A nanobody against a Gemmataceae TIGR03066 family protein

The target, a TIGR03066 family protein from Gemmataceae, had this sequence: MSRLFSLSLLILSLSTAITLAQEKLDPKKLLGKWEPVDSKLTNLTLEFADKGKWTLTVEIMGKTEKAEGTYKLDGNKLEVTIAFAGQEQKEVLTVKKLTDTEFVTTDSKGKDEAFRRKK

The binder, a nanobody of 115 residues, began as: QVQLQESGGGLVQAGGSLRLSCAASGSIKLVLFTTWYRQAPGKQREWVATMFRSGDTDYASSVEGRFTLSRDNAKNTVYLQMNSLKPEDTAVYYCNLRRGITTYWGQGTQVTVSS

Computed backbone of the complex, before any changes:
């Protein structure tokens, strides 16, 4: 009897923990500069700034390419709007990890992308 | 979200040519860059070539002069033309693209160059 109650409580606790794994992250930790962990490209910098703005800069062979847009972090959901030449595209990512030094997103297909803090 | 599908791989004799395609399920107009990588069995993944949104291209020294990137925005496809193929070009070739803060990968296509 008590072992069956313990299993039931474990199942309910696990279900609650899975639900709470989507809980809010500290959005202030997102601010600043990041670089992909697994990038072969030189000088790729992703920056999240105040007022929901982001930029991504890549520099190869002395040439700089830039992307920019807006973001909103709501719980663990990161909504990113990309804007270029009068066109916009929205993407929604799940933030799996956000610490002072690590930032990991997952897309709707379960594919992860990891970033580390850039000074 | 964007799904990528590589195609055009196969078996070819040394000195031959293949054209790989990387077809995207959505618009590539907002893509900042598209990159080809390759991986031979037992080896680390190797950067091959990158095409930027501007149209500028950059190539690994091992393939420069033999491989050429191009794109067709109407078909949401990036191409890798591979000429003068060598046995050491044998690998699974992967495309990826960066749109916004996200990188999308294909599943790869096998290229085998026989001597």
């Amino acid at each position: 009897m008590s072992r069956l109650f313990s299993l039931s409580l474990l199942i309910l606790s696990l279900s609650t923990a899975i639900t709470l794994a989507q809980e809010k992250l500290d959005p202030k930790k997102l601010l600043g500069k990041w670089e992909p962990v697994d990038s072969k490209l030189t000088n790729l910098t992703l920056e999240f700034a105040d007022k929901g703005k982001w930029t991504l800069t890549v520099e190869i062979m002395g040439k700089t390419e830039k992307a920019e847009g807006t973001y909103k972090l709501d719980g663990n959901k990161l909504e990113v709007t990309i804007a270029f030449a009068g066109q916009e595209q929205k993407e929604v990512l799940t933030v799996k990890k956000l610490t002072d030094t690590e930032f990991v997103t997952t897309d709707s297909k379960g594919k992860d992308e990891a970033f580390r803090r850039k000074k | 979200q964007v799904q990528l599908q590589e195609s055009g791989g196969g078996l070819v004799q040394a000195g031959g040519s293949l054209r790989l395609s990387c077809a995207a399920s959505g618009s590539i107009k907002l893509v900042l860059f598209t990159t080809w990588y390759r991986q031979a069995p037992g080896k680390q993944r190797e950067w091959v070539a990158t095409m930027f949104r501007s149209g500028d291209t950059d190539y690994a020294s091992s393939v420069e002069g033999r491989f050429t990137l191009s794109r067709d925005n109407a078909k949401n496809t990036v191409y890798l033309q591979m000429n003068s193929l060598k046995p050491e070009d044998t690998a699974v070739y992967y495309c990826n693209l960066r749109r916004g803060i996200t990188t999308y990968w294909g599943q790869g296509t096998q290229v085998t160059v026989s001597s």

The site lay mostly on the target's strands, where nonpolar residues such as Leu46, Trp54, Val80 and Leu93 were flanked by charged ones such as Lys63, Glu65, Glu91, Asp107 and Glu113. Residues are numbered sequentially along each chain, not by an antibody scheme. All structures were models, and every effect on binding was computed from them rather than measured. Each design swapped binder residues in the parent sequence, the best found up to that point, and was compared with it.

The first design changed arginine 98 to tyrosine in CDR3. The arginine had lain against the target's Leu44 and Leu56 and formed a salt bridge with Glu113. The swap was predicted to compromise affinity. Tyrosine kept only Leu44, and the binder's Ser54 and Thr103 lost hydrogen bonds, so in this setting the ring apparently did not repay the lost charge pair.

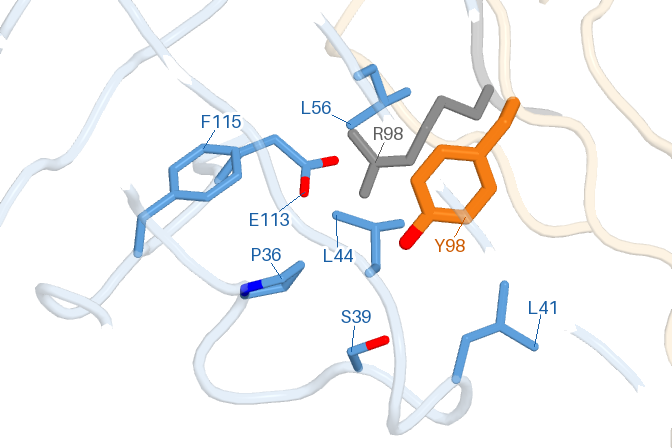
Arginine 98 to tyrosine near the target's Leu44, Leu56 and Glu113, with the old side chain gray, the new one orange and target residues blue. In every panel, a dashed line is a polar contact in that particular model; the text follows the consensus of the predictions, so the two can differ.

The next design combined leucine 30 to methionine, glycine 100 to alanine and isoleucine 101 to histidine. In CDR1, Leu30 had touched the target's Phe84, Glu88 and Gln89. In CDR3, Gly100 had grazed the target's Trp54, while Ile101 sat among Leu46, Trp54, Val80 and Leu93. Modelled binding was far looser. Methionine traded Glu88 for Ile82, alanine met Trp54, and histidine kept the isoleucine's neighbors. A polar ring in that oily pocket was a plausible cost, though it was not tested alone.

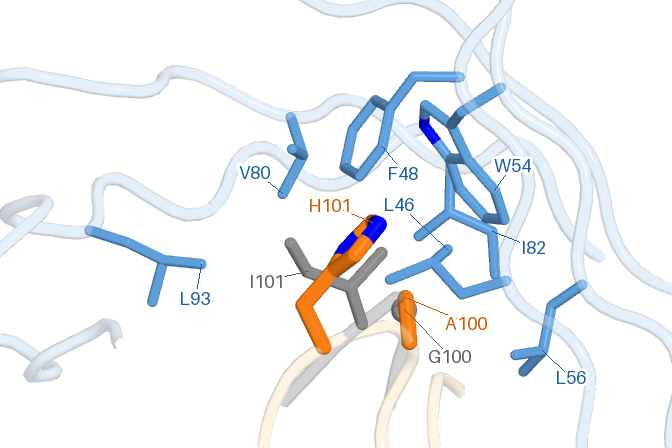
Isoleucine 101 to histidine and glycine 100 to alanine, with the target's Leu46, Trp54, Val80 and Leu93.

Aspartate 56 to glutamate lengthened a CDR2 side chain that sat near the like charge of the target's Glu65. On this prediction, binding would be about the same, and the parent stayed. Glutamate reached the target's Lys63 in a salt bridge but remained near Glu65, so attraction and repulsion may have balanced.

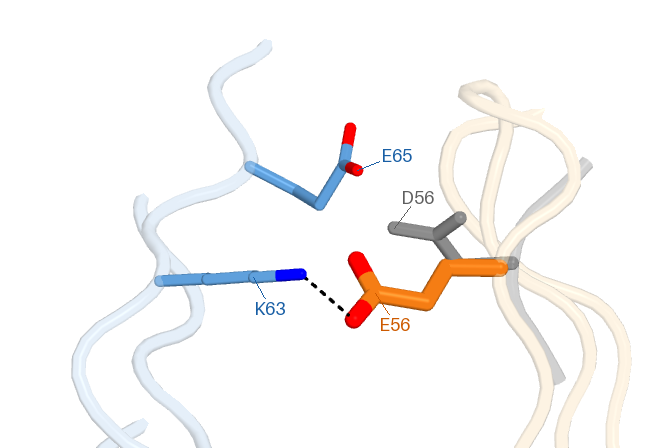
Aspartate 56 to glutamate, with the target's Lys63 and Glu65.

Arginine 98 to methionine, isoleucine 101 to leucine and tyrosine 104 to asparagine came together in CDR3. These residues had supplied, respectively, the salt bridge to the target's Glu113, the pocket packing and a hydrogen bond to Glu91. The swaps sharply reduced predicted affinity. Methionine kept the target's Leu44 and Leu56 without the charge pair, leucine lost Trp54, and asparagine only brushed Lys111. The binder's Thr102 also released Glu91, suggesting losses spread across the loop.

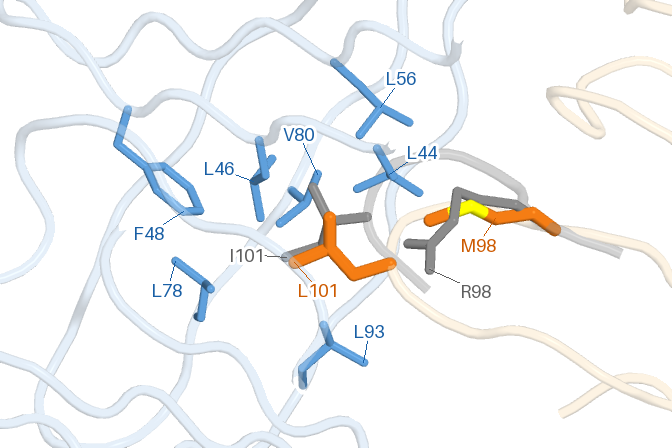
Isoleucine 101 to leucine and arginine 98 to methionine, with the target's Leu44, Leu46, Leu56, Val80 and Leu93.

Another design joined phenylalanine 52 to tyrosine and aspartate 58 to serine, both in CDR2, with tyrosine 104 to aspartate. Phe52 had rested on the target's Ile60 and Glu65, Asp58 on Met61, and Tyr104 had bonded to Glu91. This design was predicted to bind more loosely than the parent. The new tyrosine kept only Ile60, serine scarcely reached the target, and aspartate found no lasting partner. An acid may have been unwelcome near Glu91, but the other swaps shed contacts too.

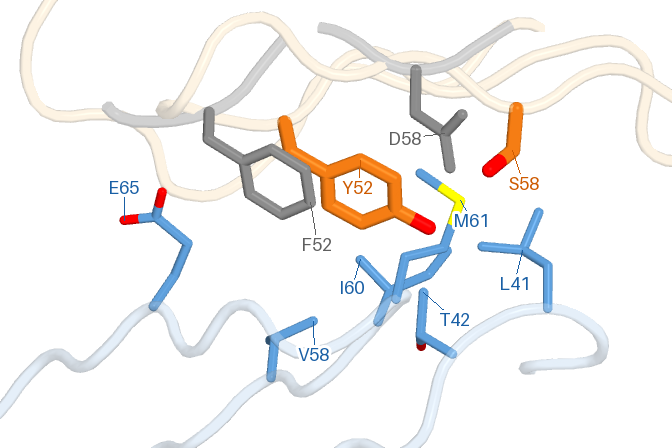
Phenylalanine 52 to tyrosine and aspartate 58 to serine, with the target's Ile60, Met61 and Glu65.

Phenylalanine 33 to valine was tried with arginine 99 to asparagine and glycine 100 to tyrosine. Phe33, in CDR1, had covered the target's Leu44 and Val58, Arg99 had touched Gln89 and paired with Glu91, and Gly100 had made only glancing contact. Binding was expected to be much weaker. Tyrosine lay against the target's Trp54, Val80 and Ile82 and bonded to Glu91, but valine and asparagine hardly reached the surface. The added ring evidently could not offset the accompanying losses, and may itself have crowded the loop.

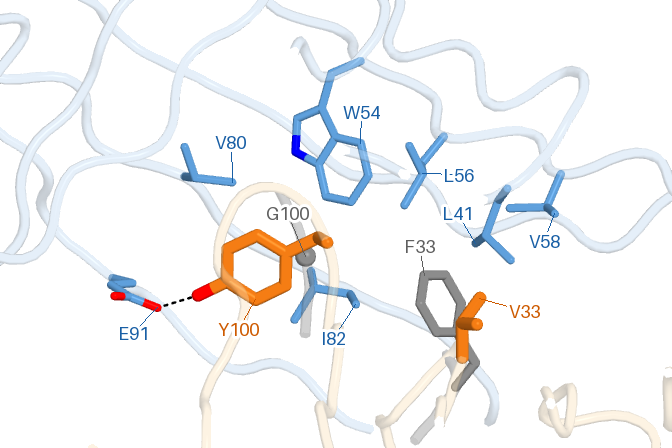
Glycine 100 to tyrosine and phenylalanine 33 to valine, with the target's Trp54, Val58, Val80, Ile82 and Glu91.

Phenylalanine 33 to valine appeared again, now with leucine 32 to glycine and threonine 50 to glutamine. Beside Phe33, Leu32 had lain along the target's Glu65, Lys66 and Ala67, while Thr50 in CDR2 had no regular partner. Predicted affinity fell steeply. The binder could not be placed reliably, so no new contacts could be read. Shrinking neighboring hydrophobic side chains may have removed much of CDR1's grip.

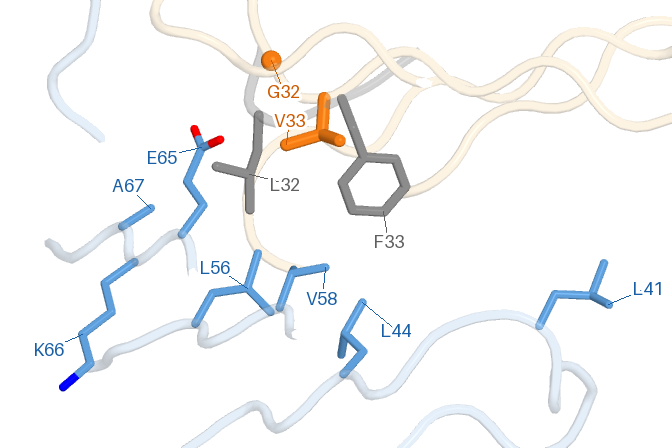
Leucine 32 to glycine and phenylalanine 33 to valine, with the target's Leu44, Val58, Glu65 and Ala67.

Isoleucine 101 to glutamate altered only the residue lodged among the target's Leu46, Trp54, Val80 and Leu93. Computed binding was far looser, and the model settled on no dependable arrangement. A carboxylate must give up its water to enter such a pocket, whose nonpolar walls probably offered little in return.

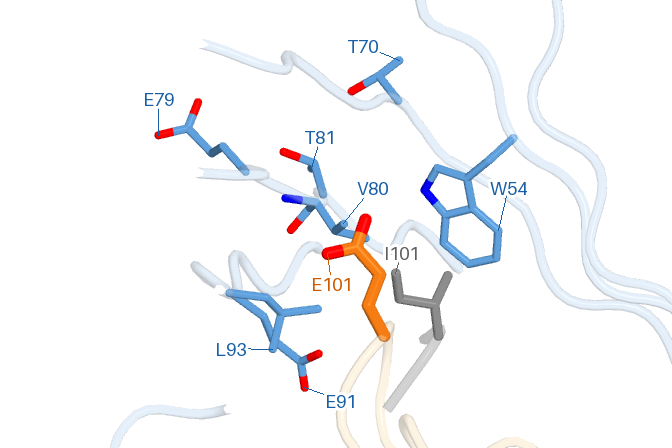
Isoleucine 101 to glutamate, laid onto the parent's pose, with the target's Trp54, Val80, Glu91 and Leu93.

Threonine 102 to arginine replaced a CDR3 residue that had hydrogen-bonded to the target's Glu91. On this prediction, binding would be stronger, and the design became the parent sequence. Arginine stretched along the target's Leu93 and Glu113, formed a salt bridge with Asp107, and bonded to Thr105 and the backbone of Lys111. Its length and positive tip seemed to suit an acidic patch beyond threonine's reach.

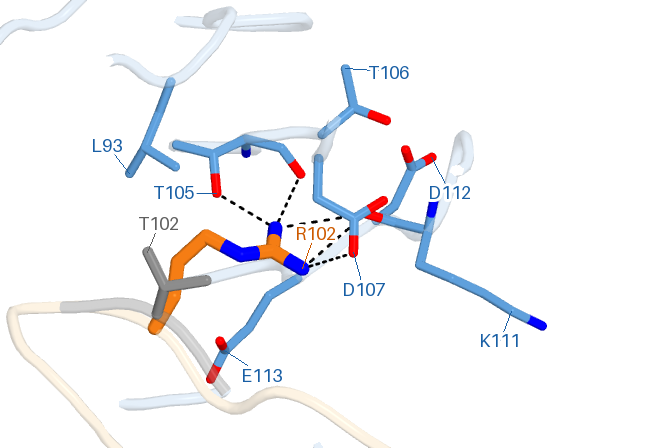
Threonine 102 to arginine, with the target's Leu93, Thr105, Asp107, Lys111 and Glu113.

On that parent, threonine 103 to glycine removed the side chain of a residue now bonded to the target's Glu113 only through its backbone. The swap boosted predicted affinity and was carried forward. The backbone bond survived, and the binder's Asp58 gained a salt bridge to the target's Lys63. Glycine may have let the loop settle more easily, although the local contacts did not explain the gain.

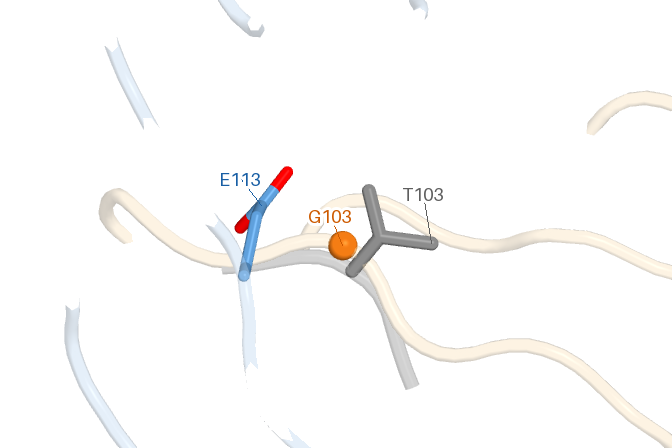
Threonine 103 to glycine, with the target's Glu113.

Isoleucine 28 to leucine concerned a CDR1 position with no consistent target contact. The design was probably indistinguishable from the parent in modelled binding, and was not kept. Leucine likewise stayed clear of the target, which presumably left the swap little to affect.

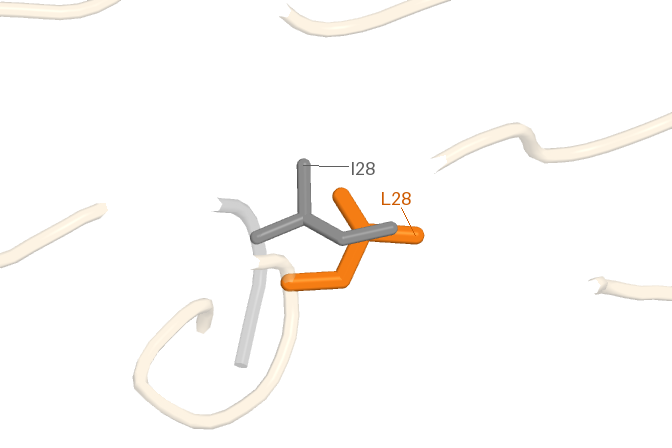
Isoleucine 28 to leucine, with no target residue close enough to be drawn.

Leucine 30 to arginine, leucine 32 to isoleucine and arginine 53 to lysine were made together. Leu30 had touched the target's Ile82, Phe84 and Gln89, and Leu32 the stretch from Glu65 to Ala67. Arg53, in CDR2, had lain on the target's Phe84 and bonded to the Lys66 backbone. Binding was predicted to be much weaker. The new arginine bonded to Gln87 but left Ile82, isoleucine shifted to Leu56 and Ala67, and lysine lost the Lys66 bond. Even the conservative swaps changed partners, suggesting that shape mattered here, though no single cause could be assigned.

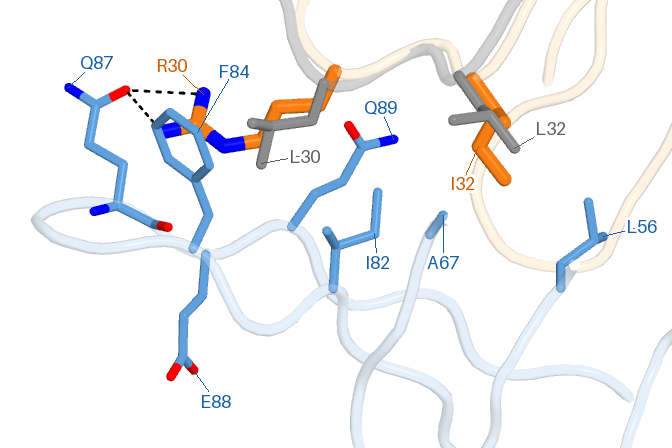
Leucine 30 to arginine and leucine 32 to isoleucine, with the target's Leu56, Ala67, Ile82, Phe84 and Gln87.

Isoleucine 101 to phenylalanine enlarged the pocket residue, whose neighbors by then included the target's Phe103. The swap compromised predicted affinity. The ring kept the old contacts and added the target's Phe48 and Leu56, so lost packing did not explain the result. The pocket may have accepted the extra bulk only with strain.

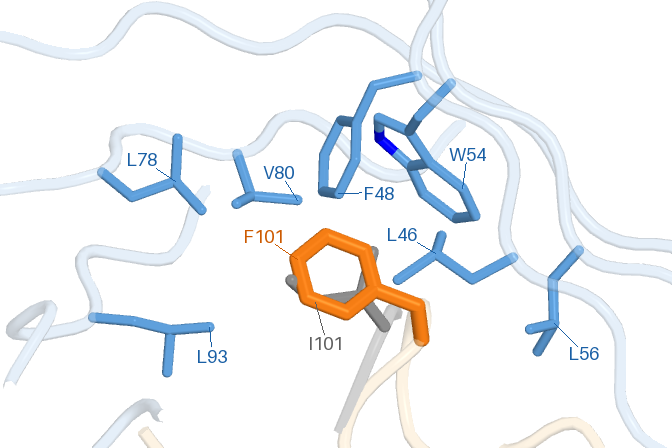
Isoleucine 101 to phenylalanine, with the target's Leu46, Phe48, Trp54, Leu56, Val80 and Leu93.

A further design combined phenylalanine 33 to tryptophan, arginine 102 to glutamine and glycine 103 to isoleucine. Phe33 had covered the target's Leu44 and Val58, Arg102 had held Thr105, Asp107 and Lys111, and Gly103 had bonded to Glu113. Modelled binding was far looser than the parent's. Tryptophan kept the same partners, but glutamine retained only Leu93, and isoleucine touched Glu113 without the backbone bond. The loss of this polar network was the likeliest cause.

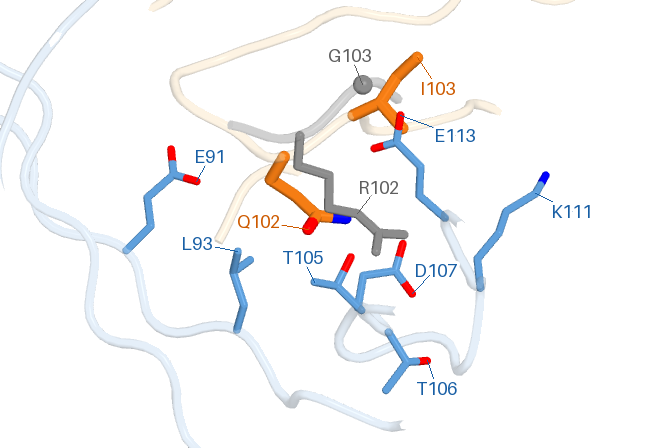
Arginine 102 to glutamine and glycine 103 to isoleucine, with the target's Leu93, Thr105, Asp107 and Glu113.

Phenylalanine 52 to leucine and aspartate 58 to alanine were joined with arginine 98 to tyrosine. Phe52 had touched the target's Ile60, Lys63 and Glu65, Asp58 had met Met61 and paired with Lys63, and Arg98 still bridged to Glu113. On this prediction, binding would be stronger, and the design became the new parent. Leucine kept Lys63 and Glu65, while alanine rested on Ile60 and Met61. Tyrosine now reached both Leu44 and Leu56 and hydrogen-bonded to Glu113, and the binder's framework Trp47 gained the target's Leu41. Since tyrosine 98 alone had fared worse in the starting sequence, either it depended on the other changes, perhaps on Arg102 supplying charge nearby, or the CDR2 swaps carried the gain.

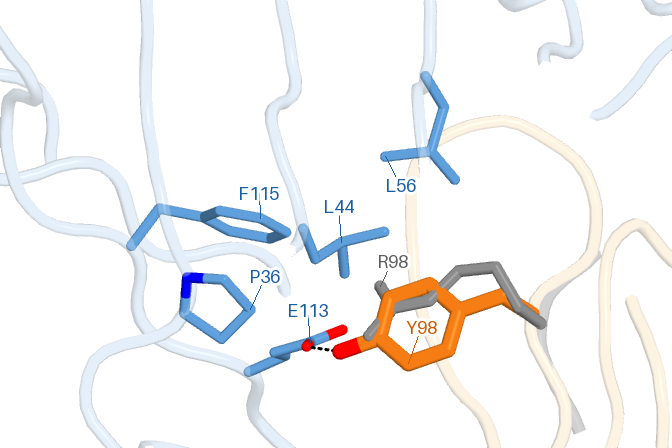
Arginine 98 to tyrosine, with the target's Leu44, Leu56 and Glu113.

Lysine 29 to arginine was then tried with arginine 53 to histidine and serine 54 to tyrosine. Lys29, in CDR1, had skimmed the target's Phe84 and Gln87. Arg53 had engaged the target's Glu65, Lys66 and Phe84, and Ser54 had bonded to Glu65. The swaps left predicted affinity about unchanged and were not kept. Arginine stayed peripheral, while histidine and tyrosine gave up side-chain bonds but lay against Phe84 and Ala85, and Glu65, respectively. Both kept their backbone bonds to Glu65, which, with the new packing, may have cushioned the change.

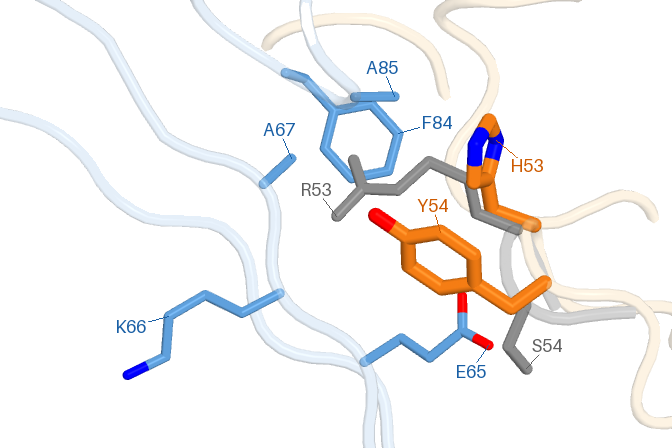
Arginine 53 to histidine and serine 54 to tyrosine, with the target's Glu65, Lys66, Phe84 and Ala85.

The best design overall carried Leu52, Ala58, Tyr98, Arg102 and Gly103. It was predicted to bind far better than the starting nanobody, with a confidently modelled interface, and its sequence was: QVQLQESGGGLVQAGGSLRLSCAASGSIKLVLFTTWYRQAPGKQREWVATMLRSGDTAYASSVEGRFTLSRDNAKNTVYLQMNSLKPEDTAVYYCNLYRGIRGYWGQGTQVTVSS

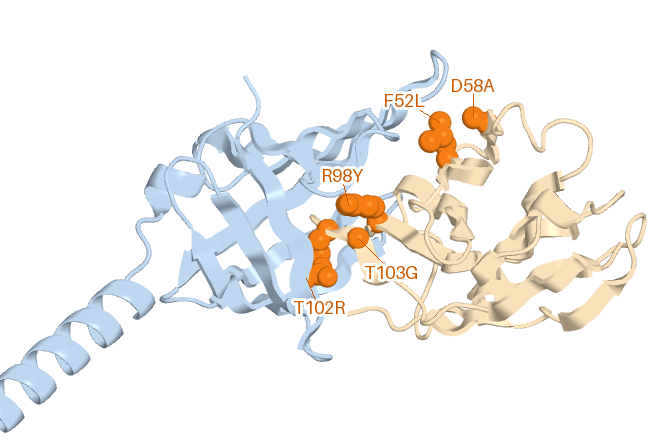
The whole final complex, with the target pale blue, the binder pale orange and the side chains that differ from the start as orange spheres.

The predictions favored a CDR3 with a nonpolar anchor and polar contacts around it. Isoleucine at binder position 101 best suited the pocket formed by the target's Leu46, Trp54, Val80 and Leu93. A long cation at 102 served the target's Asp107 and Glu113, and glycine at 103 preserved a backbone bond to Glu113. The binder's Arg99 and Tyr104 held the target's Glu91, and Gly100 stayed small, though these were only varied alongside other swaps. Position 98 covered the target's Leu44 and Leu56 and bonded to Glu113, with tyrosine succeeding only in combination.

Outside CDR3, the predictions favored hydrophobic bulk at binder positions 30, 32 and 33, compact nonpolar residues at 52 and 58 in the company of Tyr98, and backbone bonds from 53 and 54 to the target's Glu65. They argued against an acid or a large ring at 101 and, less directly, against stripping CDR1 of its bulk or removing the charge at 102.